Mutational analysis of an antibody Fv designed against a DUF4258 domain-containing protein

The target was a DUF4258 domain-containing protein from Gammaproteobacteria: MKKNNPQGTVVFTLSEYTARKIINDLAENHTDRIRWSKHIKERMLERGVTTGQVLALLKSKRSVFREGPYLEINGDWKFNIKGMAAGSIIELSVAIKNHNDNPTSILITVWVH

The starting Fv comprised these heavy-chain and light-chain variable domains: VH: QVQLQQSGTELVMPGASVKMSCKASGYTFLNYRIHWVKQRPGQGLEWIGSIDPEEDEISHNEKFKGKATLTVDESSSTAYMQLSSLTSEDSAVYFCSRRLPNGNAMAYWGQGTSVTVSS VL: DIVLTQSPAILSVSPGERVSFSCRASQNINNFLHWYQQRTNESPRLIIKYATQSVSGIPSRFSGSGSGTDFTLSINSVESEDIADYYCQQTIQYPVTFGGGTKLELK

Predicted complex (target, then binder):
């Protein structure tokens, strides 16, 4: 694995595997800690995407990371995931807050492919 | 391709306000903060602040609190900065910028908006 | 606030020479240090990210080194198109800060 910086600088990273574990757990067990932004709700109505489809993608162990995870300066981890949900290929933009301490997620927006 | 298109040159009176725009295209606007950077003639770069368009969450350089107001309009994919109580110290080029997809380095920059405050 | 001190203020070199730009941080910023080039009347251009990492489209003569508090940008053989101001930037914490810049000029 070549994720760590070899110049002796500690680079904290959140792997795709760990990020997926967090969102899988949130979608399976802690939906009260999933925040649905006004923007994703608007995009879901506009694009015909249901809550069930979004949750199915969040639960998926086979989702594909399109961007990130990367660490924002404010401490949030941001990423895009893509996958099949109820016959449509959708992509979500997600932020994770407090990944080490009762993480929450914010669902930012959604596309249909 | 990612583009940040800024509004044009402003000539303004001391004490007035000015509002400039940064229109984003080629990416999902809500996914990325817009940063604002000031550069006075012949001087270096100074970070003003940034705004998260999803949460309307703002991080300001303390020096610019009360001077710069950051807003966004998602429907037009446009970020705005308003400068108030203008003085000659505010005469500068103002850039908007966006980070890399997988990091915090500012890879995408607008062309800059020149503001001249006449005395 | 994290202060980035760049030195020298001006570097005067002949084409083909190796040149180095110094950036020192007032506290440990790990590798959250980025380098920008700005030619006259242009927007800044990212040339090195995370202290040492290359950026697509940037000539290989540019390289970065360092971590923690002491950082160096190097051009191994200066070309006339490299005449510009160079800035370092930290992004480990808010407020984001830049160094004061180093002007590269030809003799």

All structures and binding effects described here were computed, and none was measured experimentally. Residues are numbered sequentially along each chain.

In the starting model, heavy-chain CDR-H1 and CDR-H2 lay against target strand residues S93, I108 and W111 and the helical H39. CDR-H3 followed the target segment from E67 to I73, with heavy-chain R99 forming a salt bridge to target E72. Light-chain T91 and Y94 packed against I73 in a target loop.

The first mutant, heavy-chain N31L, was flagged as a predicted gain in affinity. In CDR-H1, the asparagine had hydrogen-bonded to target K78, N80 and S93, whereas leucine packed against target I108 and W111. Covering these nonpolar side chains was probably worth more than polar bonds that compete with water. This mutant became the current lead.

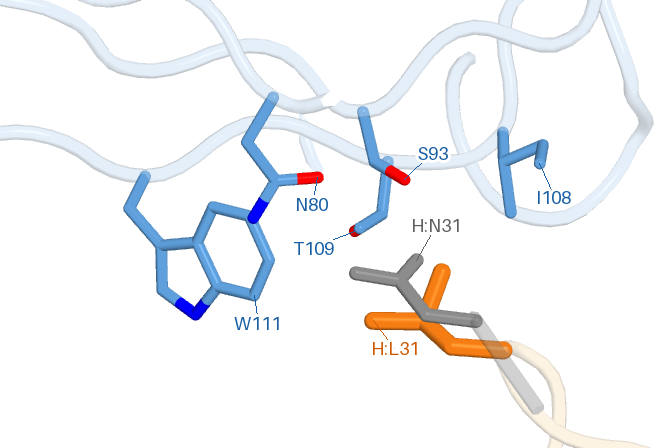
Heavy-chain N31L beside target N80, S93, I108, T109 and W111, with the old side chain gray, the new one orange and target residues blue. The close-ups each come from a single predicted structure, whose polar contacts are dashed; some don't hold up in repeat predictions, and the text doesn't count them.

Once light-chain T91M was made, the predicted interaction was severely undermined. The CDR-L3 threonine had rested on target I73, but with methionine the complex could not be modelled reliably. The longer side chain may not have fitted there, and it was not retained.

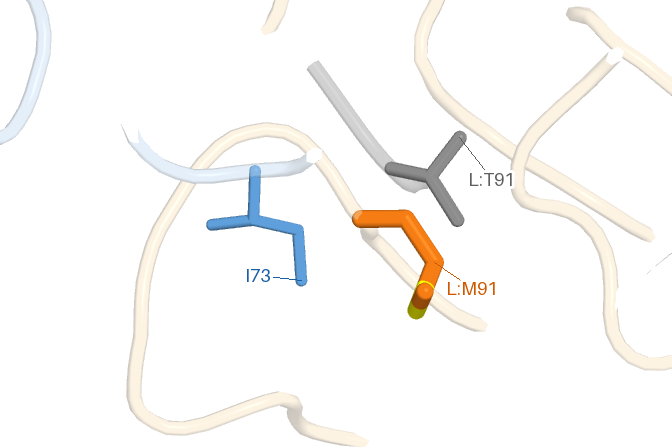
Light-chain T91M beside target I73.

Heavy-chain L31F with light-chain T91N was a loss for predicted binding and was discarded. The leucine had contacted target I108 and W111, and the threonine target I73; the mutant had no dependable binding geometry. Either the bulky ring or the more polar amide could have been responsible.

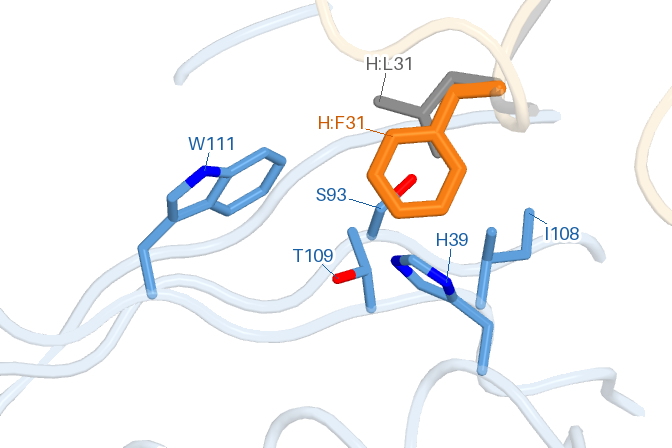
Heavy-chain L31F, laid onto the earlier design's pose, near target H39, S93, I108 and W111.

Grafting heavy-chain N104M and light-chain I92F/Y94M onto the current lead greatly loosened its modelled grip, and none was kept. Heavy-chain N104 had bonded to the backbone of target L71 and touched I73, while light-chain I92 had met target F12, and light-chain Y94 target I73 and N74. Methionine cannot replace an amide's hydrogen bonding, but the mutant's placement was too uncertain to establish a cause.

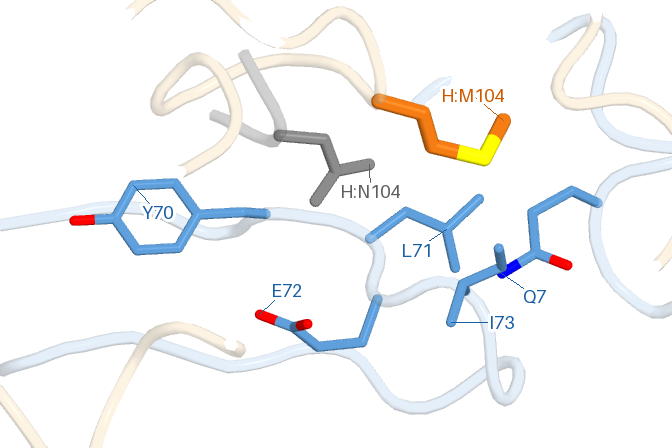
Heavy-chain N104M near target Y70, L71, E72 and I73.

Were heavy-chain P101A and light-chain F32Y adopted, the target was expected to be held more weakly, so both were set aside. The proline had lain against target E67, and the phenylalanine against target F12 and L71. No trustworthy structure emerged, leaving a more flexible CDR-H3 and a hydroxyl in a nonpolar contact as possible explanations.

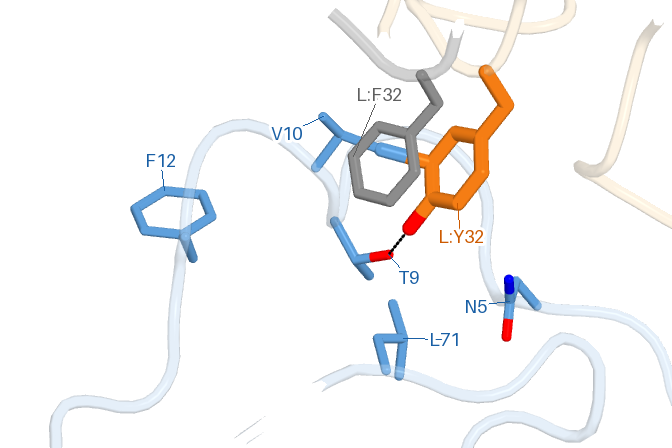
Light-chain F32Y near target T9, V10, F12 and L71.

Judged by the predictions, heavy-chain T28N/L30Q with light-chain Y94H was a large loss for binding. The original residues had packed, respectively, on target W111, H39 and the I73–N74 pair. More polar replacements may have suited those surfaces poorly, although the mutant could not be positioned with confidence. The current lead stood.

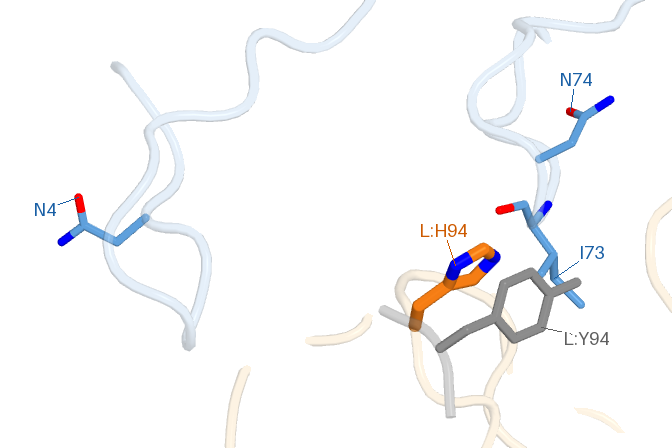
Light-chain Y94H near target N4, I73 and N74.

Heavy-chain E54V/E55D registered as a large predicted gain in affinity and became the current lead. In CDR-H2, E54 had only grazed target S37, K38 and H39; valine packed against target I106 and I108 and bonded through its backbone to target R35. The shorter acid at position 55 exchanged a salt bridge with target R35 for one with K97 and also touched I106. The Fv shifted, gaining a hydrogen bond from heavy-chain E57 to target N74 but losing, among other contacts, that of heavy-chain Y32 with target E67. Better cover of the two isoleucines plausibly helped, though neither mutation was tested alone.

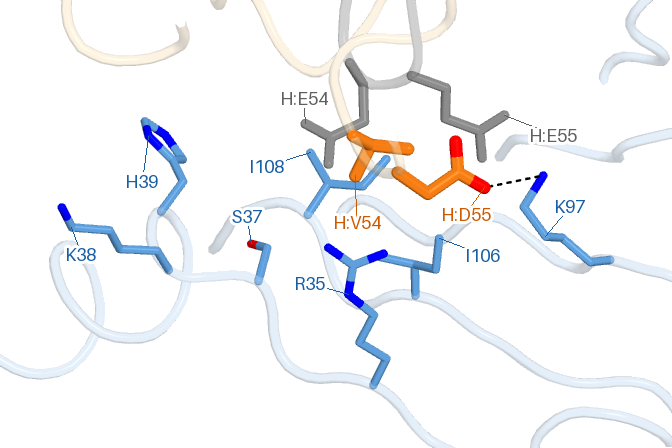
Heavy-chain E54V/E55D among target R35, S37, H39, K97, I106 and I108.

With heavy-chain Y32R and light-chain Y94V in place, the computed interaction was weakened, and the current lead was unchanged. Heavy-chain Y32 had scarcely reached target K78, whereas arginine formed a salt bridge with target E67. The valine kept target I73 but lost N74, and a shift in the complex took heavy-chain N104 off target I73. Lost packing may have outweighed the new charge pair.

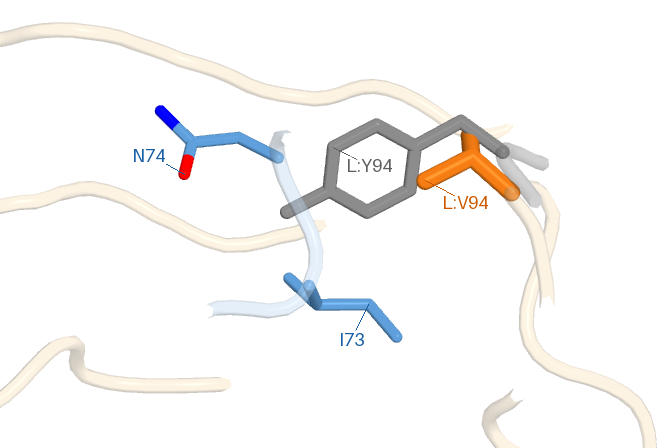
Light-chain Y94V beside target I73 and N74.

Heavy-chain R99H was approximately binding-neutral in the model and was not adopted. Histidine preserved the packing on target Y70 but gave up the salt bridge to E72. As the Fv moved, heavy-chain R33 paired with that glutamate instead, which may have compensated.

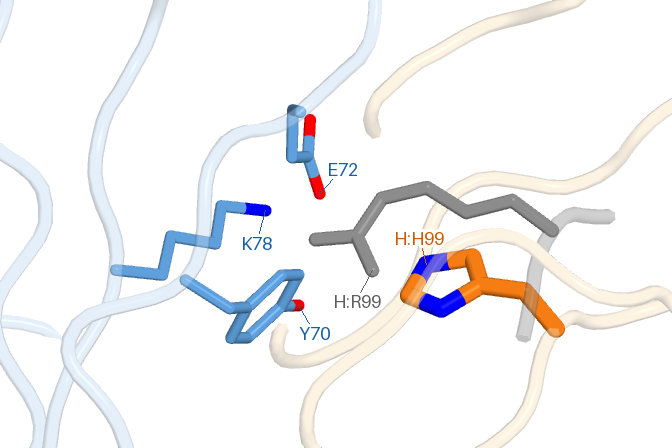
Heavy-chain R99H beside target Y70, E72 and K78.

Introducing light-chain I92L/Y94Q loosened the predicted hold on the target, and the pair was dropped. Position 92 went from no consistent contact to brushing target T9. Glutamine stayed on target I73 and bonded to its backbone but lost the tyrosine's contact with N74. Heavy-chain N104 again left target I73 as the complex shifted, a possible source of the loss.

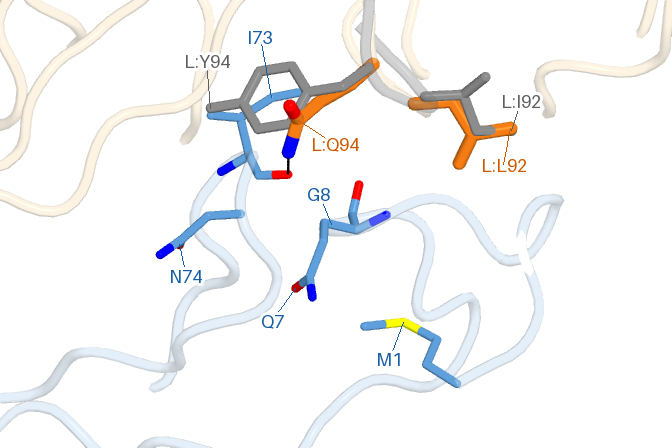
Light-chain I92L/Y94Q near target Q7, G8, I73 and N74.

Had heavy-chain V54F been adopted, the target would have been held far more weakly, according to the model. Valine had fitted against target I106 and I108, whereas phenylalanine yielded no credible arrangement. Size therefore appeared to matter as well as hydrophobicity, and valine remained.

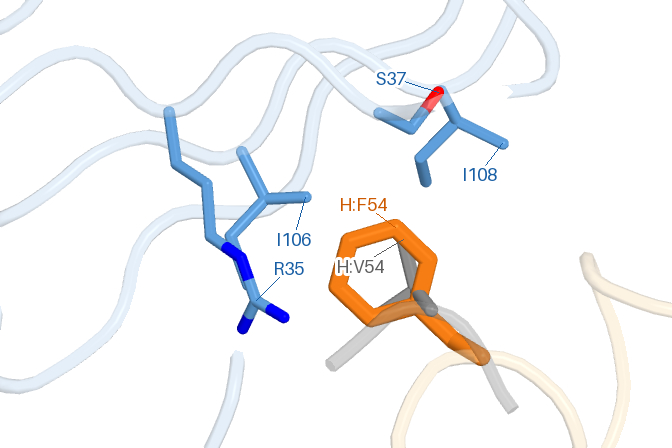
Heavy-chain V54F near target R35, S37, I106 and I108.

On the computed evidence, heavy-chain Y32R/R99H with light-chain Y94V was a gain for binding and became the current lead. Replacing a barely engaged tyrosine, heavy-chain R32 paired with target E67 and hydrogen-bonded to Y70. Heavy-chain H99 stayed on target Y70 and made a hydrogen bond to E72 in place of the salt bridge. Light-chain V94 kept only target I73, and heavy-chain L31 regained target W111. On the same background, the components had been unfavorable or neutral, so their effects were interdependent. Perhaps arginine at 32 was better accommodated without a second arginine near target Y70.

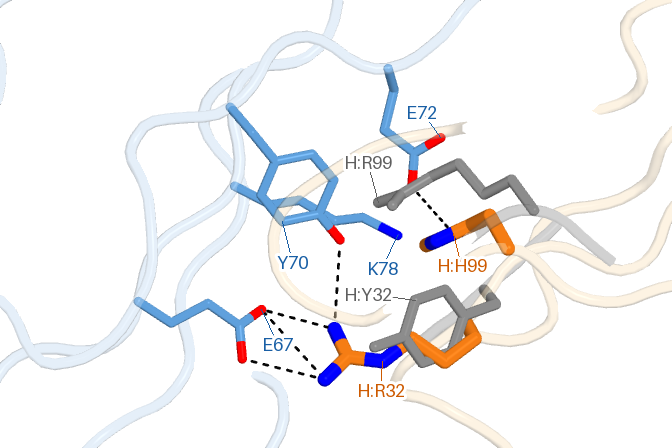
Heavy-chain Y32R/R99H beside target E67, Y70, E72 and K78.

Heavy-chain L100G/P101R was flagged as a predicted affinity gain and was carried forward. Position 100 made no persistent contact before or after. Proline had only skimmed target E67, whereas arginine packed against it and bonded to the backbone of target R66. The backbone of heavy-chain N102 also gained a bond to target E67, although some light-chain contacts were lost. Together, the mutations may have freed CDR-H3 to follow this strand.

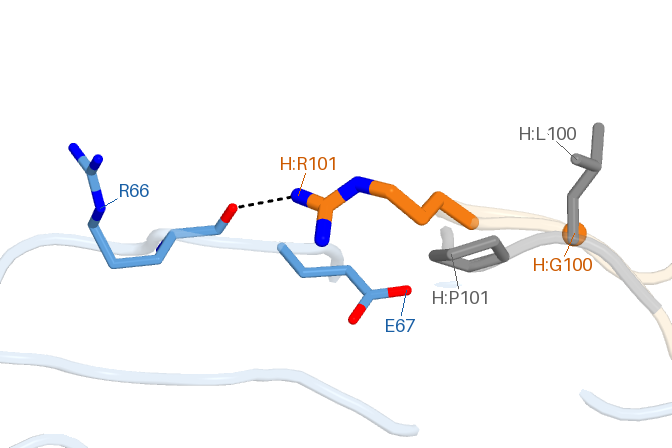
Heavy-chain L100G/P101R beside target R66 and E67.

Once heavy-chain N102L and light-chain N28V were made, the modelled interaction was sharply weakened, and neither was kept. Heavy-chain N102 had hydrogen-bonded to target E67 and the G68 backbone, both of which leucine merely brushed. Light-chain position 28 lost only a marginal contact with target T9. The missing hydrogen bonds seemed the likelier cause, despite a new salt bridge from heavy-chain R101 to target E67, but the mutations were not separated.

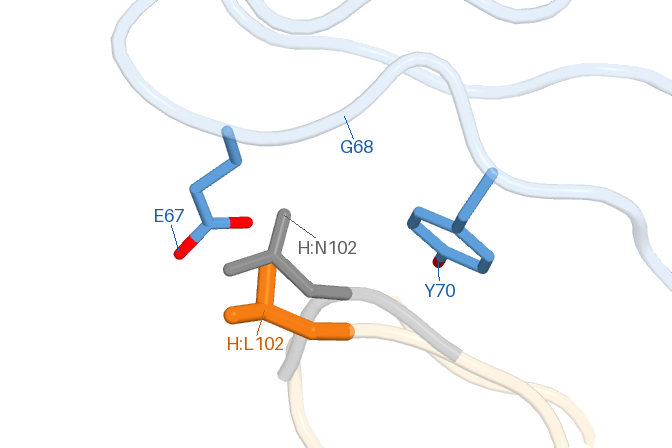
Heavy-chain N102L near target E67, G68 and Y70.

Heavy-chain L31I with light-chain N28W was roughly neutral for predicted binding, leaving the current lead in place. Isoleucine traded leucine's packing on target I108 and W111 for glancing contacts, while tryptophan replaced a faint touch on target T9 with packing on F12. The two effects may have cancelled.

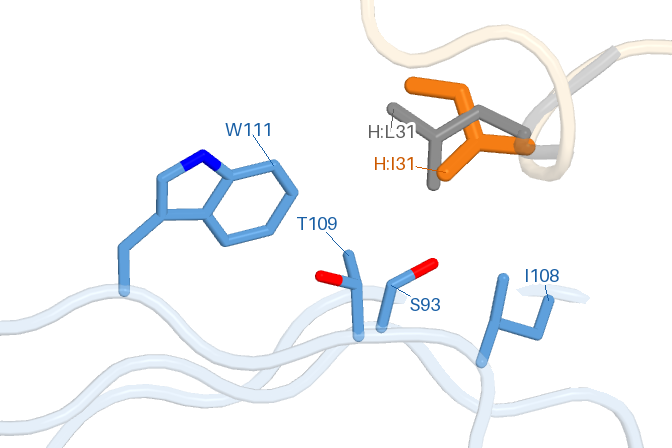
Heavy-chain L31I near target S93, I108, T109 and W111.

The best design overall, predicted to bind far better than the start and with a confidently modelled interface, carried heavy-chain N31L/Y32R/E54V/E55D/R99H/L100G/P101R and light-chain Y94V: VH: QVQLQQSGTELVMPGASVKMSCKASGYTFLLRRIHWVKQRPGQGLEWIGSIDPVDDEISHNEKFKGKATLTVDESSSTAYMQLSSLTSEDSAVYFCSRHGRNGNAMAYWGQGTSVTVSS VL: DIVLTQSPAILSVSPGERVSFSCRASQNINNFLHWYQQRTNESPRLIIKYATQSVSGIPSRFSGSGSGTDFTLSINSVESEDIADYYCQQTIQVPVTFGGGTKLELK

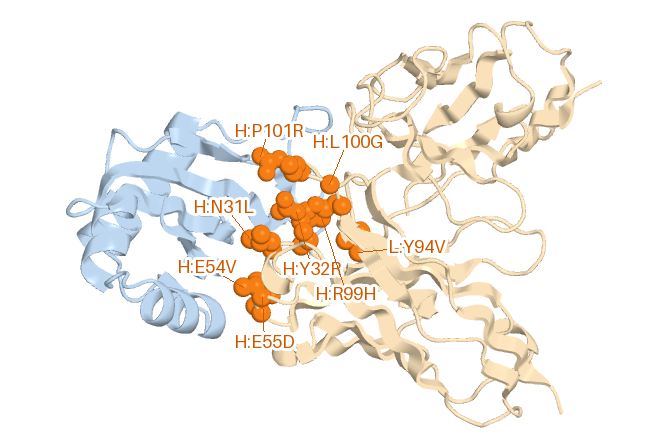
The whole final complex, with the target pale blue, the Fv pale orange and side chains that differ from the start as orange spheres.

For this target, the predictions favored moderately sized aliphatic residues over I106, I108 and W111, namely heavy-chain L31 and V54, with heavy-chain D55 alongside to pair with target K97. Along target R66 to E72 they favored polar partners: heavy-chain R32 together with H99 for the side chains, and heavy-chain R101 (introduced with G100), N102 and N104 for the backbone. Around target I73 they favored a compact light-chain T91, with light-chain V94 accepted only in the company of heavy-chain R32 and H99. They disfavored bulkier residues at heavy-chain 54 and light-chain 91 and, on the less direct evidence of combined mutants, nonpolar replacements for the two CDR-H3 asparagines.